# Varying a minibinder against an FAD-binding domain-containing protein

Our target is an FAD-binding domain-containing protein from Pseudonocardiaceae.

Target sequence: MRILISGASIAGPSLAYWLARQGTEVTLVERAAGRRLGGAPIDIRAEAVELTAKMGLLDAVEAVRGNTRGIVFVDADGAEAQTIPNTDDHDIELYRGELVRILTDATKDEVEYIYGDGVTALHDDGAGVDVEFARGAPRRFDLVFGADGLHSQVRRLTFGPEQEFLRHVGVYVAIFPCDPALGKPDWGLMRQTPGRLVGVYSFRGTGKAAFMFRAPRLDYDYRDIGRQKNLLRETFADHGWIVPQLLDGALDTEDFYFDSVSQVDLPSWSRGRIALIGDAAACPSPLTGMGTSAAMLGAAALAEALAEHTDHETAFAEYERKFRPRADEIQSMVSTGVEMLVPLRPVAT

Starting binder: GKLSLAEVFSIVLFSNRLEGNSDYYTEKVMKDAREMYKLYEELEAAKLNKTWSDEDEKKYKRVERLFKKLFKAAQKRYEEIFSGKN

Here is the predicted structure of the unmutated complex.
């Protein structure tokens, strides 16, 4: 059996790990020229930690984990107002890029990785899937999996334009590197104002800035980095403390992430020989703190279903039946995240 | 489950917001908020001392129910004050 996976962030390599160990011939294709090693700290939650151990990857993850001591809220001038210490002894925090590296390193000798290429067309004839790529020659696979994130091309080719399935939750997020000296070693610093949040994580000797703000869905090309940076500056123009320095740093960085905080709402995660995993299927949004865990757990659920059922339609139905209740529960957490991170009425102190 | 950083963040921050805006809420809502915070403190102590018991599990489930109840009440009150009819 020959399987194509589109996307090599978390979900794709997680699925590839299990499928390769089941004796499946796996090819991963990724649009980026190399591994996607950017991003903010993420959490591997307790049940996904158990999964990481089953994959034999727990030691590697532990070696790069952060030791975040907690969160400090600051006032307009940066004076510390409230501290929330971290007492968590189960979840593992690490940079997203380190997890991508660990997962891809664990699979690179068993799985064909193709970078700098992407799926442009899918033709499922009932017996297999003919796939066209942006750069490589067309190939045929028995099954195709979309693990290509919130803006999934596989979902677009299979189910239609993303506007039908993406639900903007009323928040935008920006994440980019900053000088760790602007932060507090091993703490997150946060400033909340009505509908806006700015934070600095000083994590393993590096710094990341995170900005969030409430807005209705904005009409812009999400690939227009200059527009994104200008919008961020305009939205936080009235902030003091270190915010002007953070915004100046945003202008200079090429490692700049900006997007709508969105969830994916699909009535079905599969059609014929094509299925979706991770954010492509059921993105919960970053405000849930569960995106990485959901991606790993969903990939394991799909791989288990494929091991238990030779018929792909039965396997895909079982995957969705088992995992959708959990994905729905995770997605339901977003309203809490919005109110905790970007409240319209923060506490006046 | 056990108290994750995300859960502690939510409980502490939300409790502080309810207290800081107590004039907006009924006496019943504020009583429930203070019960939630008291239970949270007991649970945090049990976790730090590694003494988490079946009784603490019951407290944890009650904290979850109180959080959901209070969150719904806060959302409703916000809508009453700041509805799009302002």
């Amino acid at each position: 059996m020959r399987i194509l996976i589109s996307g090599a962030s978390i979900a794709g390599p997680s699925l590839a790990y299990w499928l390769a160990r089941q004796g499946t011939e796996v090819t991963l294709v990724e649009r980026a020229a190399g591994r996607r090693l950017g991003g903010a700290p993420i959490d591997i939650r307790a049940e996904a930690v158990e999964l990481t151990a089953k994959m034999g990857l727990l030691d590697a993850v532990e070696a790069v984990r952060g030791n975040t001591r907690g969160i400090v809220f600051v006032d307009a001038d940066g004076a510390e107002a409230q501290t929330i210490p971290n007492t968590d002894d189960h979840d593992i925090e690490l940079y997203r890029g380190e997890l991508v590296r660990i997962l891809t390193d664990a699979t690179k000798d068993e799985v064909e990785y193709i970078y700098g290429d992407g799926v442009t067309a899918l033709h499922d004839d009932g017996a297999g899937v003919d796939v066209e790529f942006a750069r490589g020659a067309p190939r045929r696979f028995d099954l195709v999996f979309g693990a290509d994130g919130l803006h999934s091309q596989v979902r677009r080719l299979t189910f239609g334009p993303e506007q039908e399935f993406l639900r903007h939750v009323g928040v935008y997020v920006a994440i980019f590197p900053c000088d760790p000296a602007l932060g507090k070693p091993d703490w997150g610093l946060m400033r909340q104002t009505p509908g806006r949040l700015v934070g600095v994580y000083s994590f393993r000797g590096t710094g990341k800035a995170a900005f969030m703000f409430r807005a209705p869905r904005l009409d812009y090309d999400y690939r227009d980095i200059g527009r994104q940076k200008n919008l961020l500056r305009e939205t936080f123009a009235d902030h003091g403390w270190i915010v002007p320095q953070l915004l100046d740093g945003a202008l200079d960085t090429e490692d700049f992430y900006f997007d709508s905080v969105s969830q994916v709402d699909l009535p079905s995660w599969s059609r014929g020989r094509i299925a979706l995993i991770g954010d492509a299927a059921a993105c919960p949004s970053p405000l849930t703190g569960m995106g990485t865990s959901a991606a790993m757990l969903g990939a394991a659920a799909l791989a288990e279903a494929l091991a238990e059922h030779t018929d792909h339609e039965t396997a895909f139905a079982e995957y969705e039946r088992k995992f959708r209740p959990r994905a729905d529960e995770i997605q339901s957490m977003v309203s809490t995240g919005v109110e905790m991170l970007v409240p319209l009425r923060p506490v006046a102190t | 489950g056990k108290l994750s950083l995300a859960e502690v963040f939510s409980i502490v921050l939300f409790s502080n917001r309810l207290e800081g805006n107590s004039d907006y809420y009924t006496e019943k809502v504020m009583k429930d908020a203070r019960e939630m915070y008291k239970l949270y403190e007991e649970l945090e102590a049990a976790k730090l001392n590694k003494t988490w018991s079946d009784e603490d599990e019951k407290k944890y489930k009650r904290v979850e129910r109180l959080f959901k109840k209070l969150f719904k009440a806060a959302q409703k009150r916000y809508e009453e004050i700041f509805s799009g009819k302002n």

Every structure and every change in binding here is predicted, not measured.

## 1. L5D/F9V/K47R/F82M

We evaluate L5D/F9V/K47R/F82M for binding, and the predicted call is unfavorable. In the starting design, our first reference, Phe9 on helix 1 nestles among the target's Ile71, Phe73, Met190, Met340 and Leu341, while binder Leu5 rests on target Asn86. Valine may underfill that hydrophobic patch, but the mutant cannot be placed reliably, so this is only an inference.

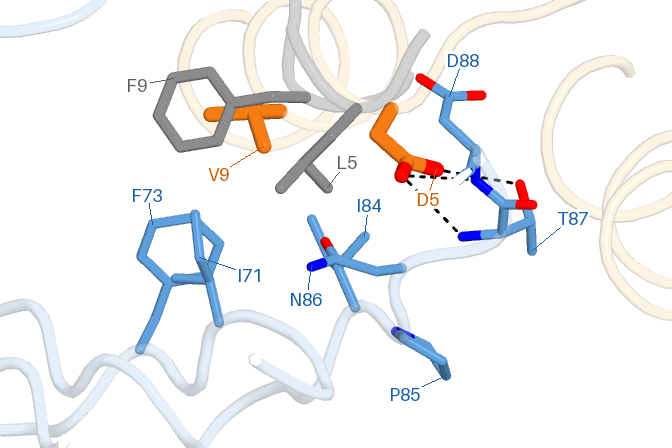
L5D and F9V by target Ile71, Phe73 and Ile84 through Asp88, with old side chains gray, new ones orange and target residues blue. Dashes in these pictures mark polar contacts in a single prediction; the discussion ignores those that don't recur across predictions.

## 2. G20L/F67Y

Once G20L/F67Y is in the sequence, we expect lower affinity. Binder Gly20, on helix 1, has no lasting contact, and Phe67, on helix 3, leans on target Thr336. Both side chains grow, but without a trustworthy model of the complex, the cause stays open.

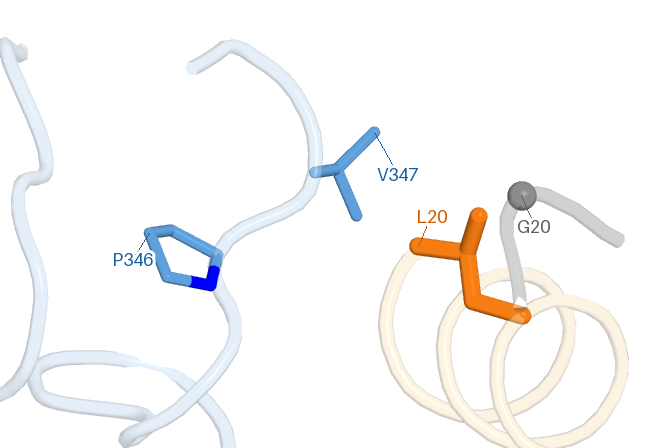
G20L beside target Pro346 and Val347.

## 3. R17Y/Y78I

Honestly, the R17Y/Y78I mutant looks like a large improvement in predicted binding. Binder Arg17 hydrogen-bonds to target Gln192 and the backbone of Glu339 and Met340; tyrosine simply lies against Glu339. On helix 3, position 78 leaves target Leu344 for Ser335, Thr336 and Glu339.

The binder shifts, bringing its Leu13 onto target Leu341 and its Asp23 into a salt bridge with target Arg345. Better overall seating may outweigh the lost hydrogen bonds. Both mutations enter the reference.

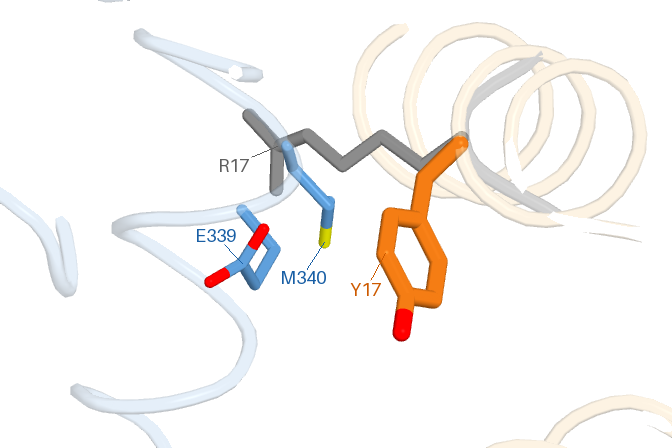
R17Y by target Glu339 and Met340, with the old binder overlaid on the new pose.

## 4. L3I/Y17I/K47R/I78A

Consider L3I/Y17I/K47R/I78A, which is predicted to worsen binding sharply. Binder Tyr17 and Ile78 both meet the target helix at Glu339, and smaller side chains plausibly give up that support. No dependable pose emerges to check this, and the reference stands.

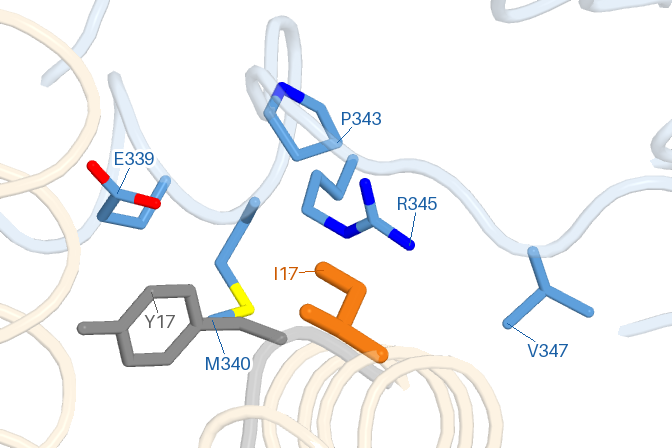
Y17I near target Glu339, Met340 and Pro343.

## 5. G1S/A6S/E44Q/F71A

In silico, G1S/A6S/E44Q/F71A should lower affinity. The binder gains hydrogen bonds, from Ser1 to target Asp88 and from Gln44, on helix 2, to target Thr87 and the Pro85 backbone. Meanwhile, Ala71 on helix 3 gives up most of phenylalanine's contact with target Met333 and Thr336. Surface hydrogen bonds compete with water, so these may earn little.

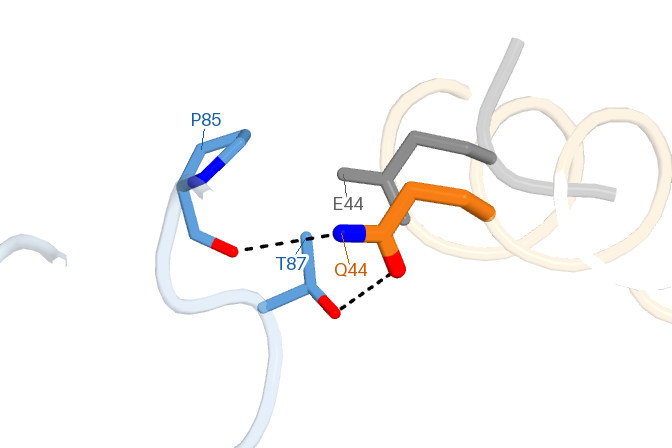
E44Q beside target Pro85 and Thr87.

## 6. G1S/F14I

Bearing G1S/F14I, the binder is predicted to hold the target about as strongly as before. Its terminal Ser1 trades a backbone hydrogen bond with target His90 for a bond to Asp88. Its Ile14 keeps target Met340 but loses Thr336. The exchanges seem to balance, and we keep the reference.

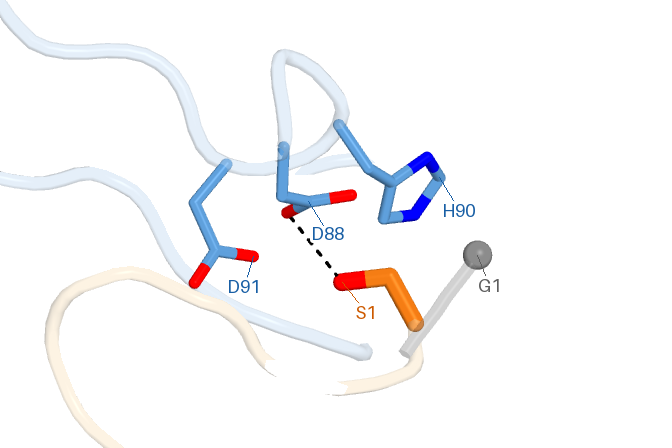
G1S by target Asp88, His90 and Asp91, with the old binder overlaid on the new pose.

## 7. D23P/K47R

For D23P/K47R, the computed call is strongly unfavorable. Two salt bridges disappear: binder 23 to target Arg345, and binder 47 to target Asp88. Arg47 hydrogen-bonds to target Thr87 and the Pro85 backbone instead, the pose moves, and binder Asn16 lets go of target Gln82. Proline may also distort helix 1.

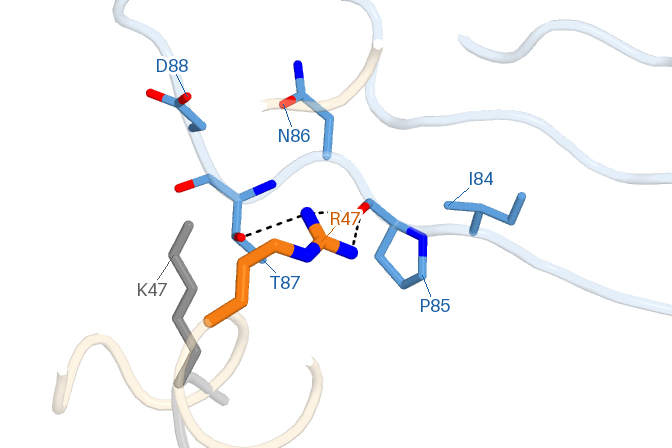
K47R alongside target Ile84 through Asp88.

## 8. F14R/F71D

With F14R/F71D in place, modelled affinity is much lower. Binder Arg14 still reaches target Met340, but Asp71 only grazes target Met333 and Thr336. Two aromatic rings have become charges beside a largely nonpolar surface, where shedding their water is probably costly.

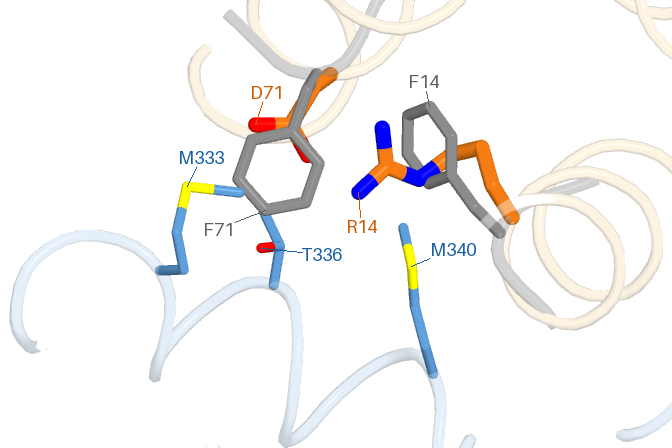
F71D and F14R by target Met333, Thr336 and Met340.

## 9. K2G/L5P/F71M/Q75I

Frankly, K2G/L5P/F71M/Q75I looks like a long step backward in the prediction. Binder Ile75 cannot make glutamine's hydrogen bond to the target's Ser332 backbone, and Met71 misses target Met333. Pro5 stays against target Asn86 but may reshape the start of helix 1, where Phe9 loses target Phe73.

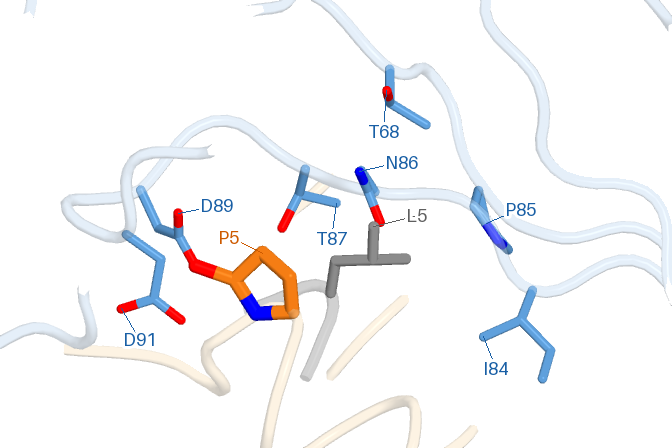
L5P near target Thr68, Asn86 and Asp89.

## 10. G20W/I78Y

Now take G20W/I78Y, which worsens computed binding greatly. Binder Trp20 spreads over target Arg345, Pro346 and Val347. Tyr78 finds a hydrogen bond to target Arg214 but abandons Ser335 and Thr336, and binder Leu13 loses target Leu341. Together with trial 3, this suggests that isoleucine fits position 78 better, though neither trial isolates it.

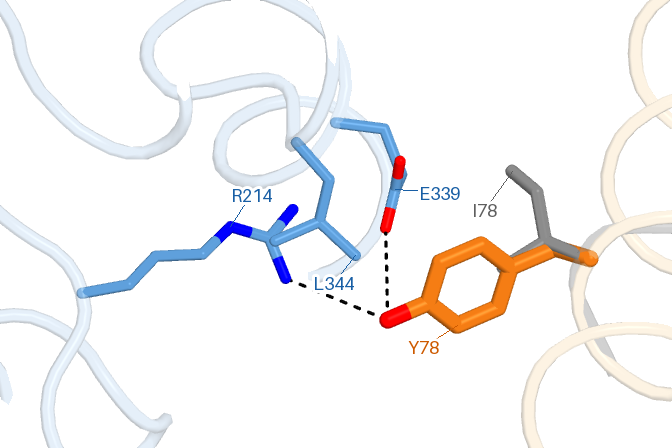
I78Y by target Arg214, Glu339 and Leu344, with the old binder overlaid on the new pose.

## 11. F14V/N21H/E44D/L48V

By calculation, F14V/N21H/E44D/L48V should reduce affinity. Three binder side chains shrink: Val14 loses target Thr336, Asp44 hardly reaches target Pro85, and Val48 leaves target Thr87. Binder His21 settles against target Arg345, apparently too little compensation for a loosened helix 2.

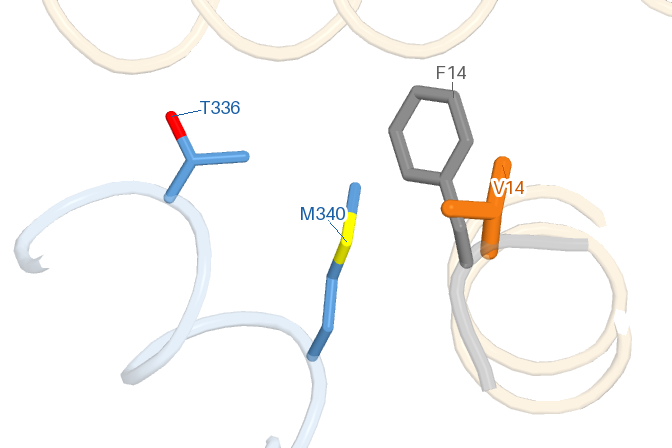
F14V beside target Thr336 and Met340.

## 12. F9M/N21E

Carrying F9M/N21E, the design is expected to bind far less strongly. Its Met9 keeps target Ile71, Phe73 and Met190, but both it and binder Leu13 lose target Leu341. A flexible chain may fill this patch less well than a ring. Binder Glu21 pairs with target Arg345 while binder Asp23 lets go, so that salt bridge merely moves.

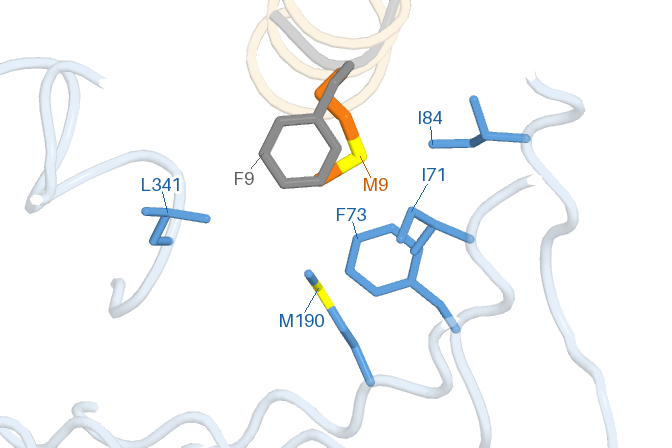
F9M among target Ile71, Phe73, Ile84, Met190 and Leu341.

## 13. V8S/F82K

We evaluate V8S/F82K, and the predicted call is favorable. Binder Ser8 has less contact with target Ile84 than valine does, and Lys82, on helix 3, just brushes target Ser335. Binder Leu5 and Lys47 gain backbone-mediated hydrogen bonds to target Asp89 and Asp88, respectively, though Lys47 loses its salt bridge. The contacts do not clearly explain the gain. This becomes the reference.

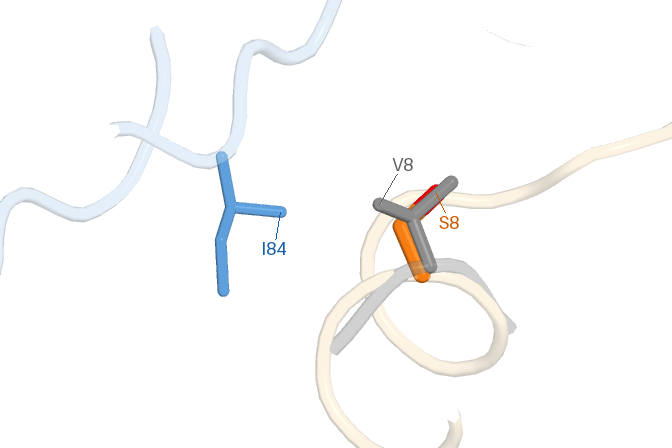
V8S beside target Ile84.

## 14. F14L/G20R/E44V/F71N

Once F14L/G20R/E44V/F71N is in, predicted affinity is higher. Binder Arg20 lies along target Pro343 and Val347, with a backbone hydrogen bond to Arg345. Leu14 and Val44 retain target Met340 and Pro85, respectively, while Asn71 largely withdraws. The binder's Lys2 and Leu3 also gain backbone hydrogen bonds to target Asp88 and Thr87. Closer contact with both target loops may be what helps, and all four mutations join the reference.

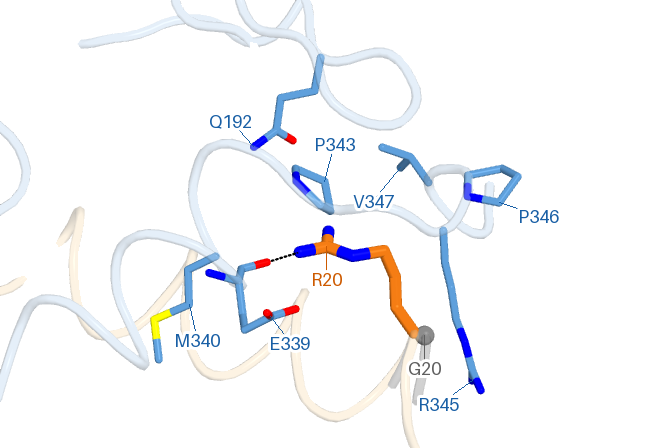
G20R near target Pro343, Arg345, Pro346 and Val347.

## 15. R20A/Y24L/Y25F/N71F

Honestly, R20A/Y24L/Y25F/N71F looks like a wash in the model. Binder Ala20 and Leu24 only skim the target loop around Arg345, and position 25 remains out of contact. Restored Phe71 covers target Met333, Thr336 and Met340, perhaps offsetting those losses. The reference is unchanged.

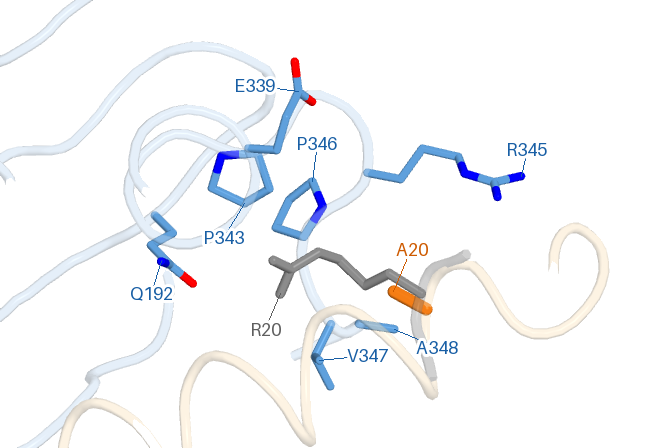
R20A near target Pro343 and Arg345 through Ala348.

## 16. Y17F/Y40L/A74L/I78E

Consider Y17F/Y40L/A74L/I78E, which is expected to weaken binding. Binder Phe17 keeps target Glu339, and Leu74 adds contact with target Thr336 and Glu339. But binder Glu78 brings a negative charge close to that same glutamate, so repulsion is a plausible contributor.

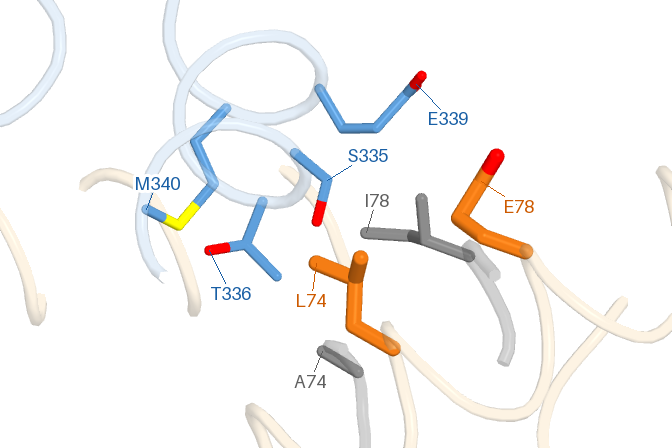
I78E and A74L by target Ser335, Thr336, Glu339 and Met340.

## 17. L13W/Y24D

In silico, L13W/Y24D should lower affinity. Binder Trp13, perhaps too bulky for leucine's place, exchanges target Phe73 and Leu341 for Thr336 and Glu339. Binder Asp24 loses tyrosine's hydrogen bond and packing with target Arg345, and forms no salt bridge despite its complementary charge.

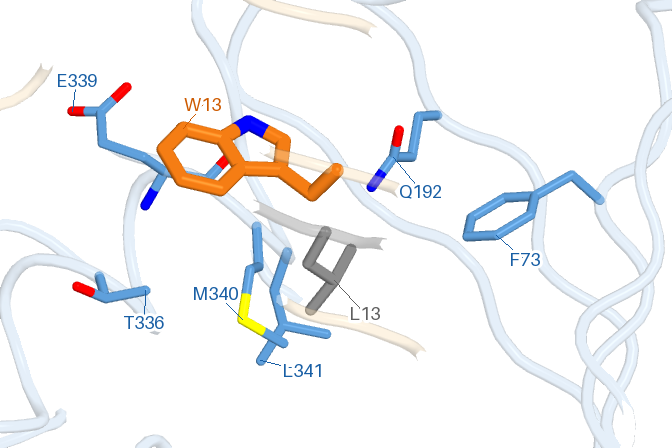
L13W among target Phe73, Thr336, Glu339, Met340 and Leu341.

## What the target wants from a binder

The best design in the series is that of trial 14, predicted to bind far better than the start. It carries V8S/F14L/R17Y/G20R/E44V/F71N/Y78I/F82K.

Final sequence: GKLSLAESFSIVLLSNYLERNSDYYTEKVMKDAREMYKLYEELVAAKLNKTWSDEDEKKYKRVERLFKKLNKAAQKRIEEIKSGKN

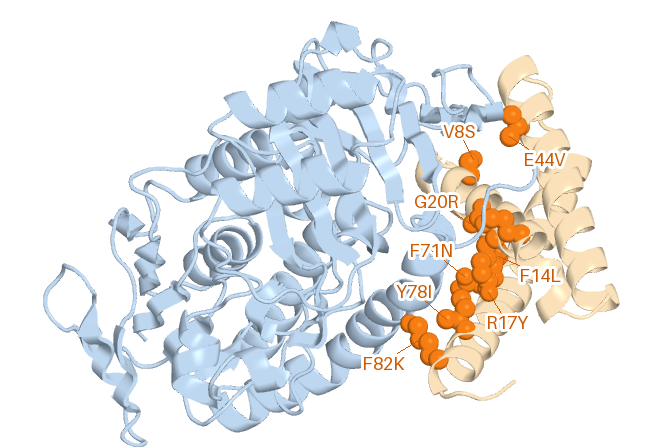
The final complex, with the target pale blue, the binder pale orange and side chains that differ from the start as orange spheres.

Because mutations always come in groups here, each preference is an inference. The predictions favor a hydrophobic face on helix 1: aromatic Phe9 and medium-sized Leu13 against target Phe73 and Leu341, with a nonpolar residue at 14 and Tyr17 by target Met340. On helix 3, they favor branched, nonpolar Ile78 against the target helix and Gln75 hydrogen-bonding to its backbone. Position 71 can do without a ring.

At the edges, the favored binder meets the target's Arg345 loop with long Arg20, acidic Asp23 and aromatic Tyr24, and the target's Pro85 to Asp88 stretch with Val44, Lys47 and Leu48. The predictions argue against prolines in helix 1, a smaller residue at 9, a bulkier one at 13, charges at both 14 and 71, and an acid facing target Glu339.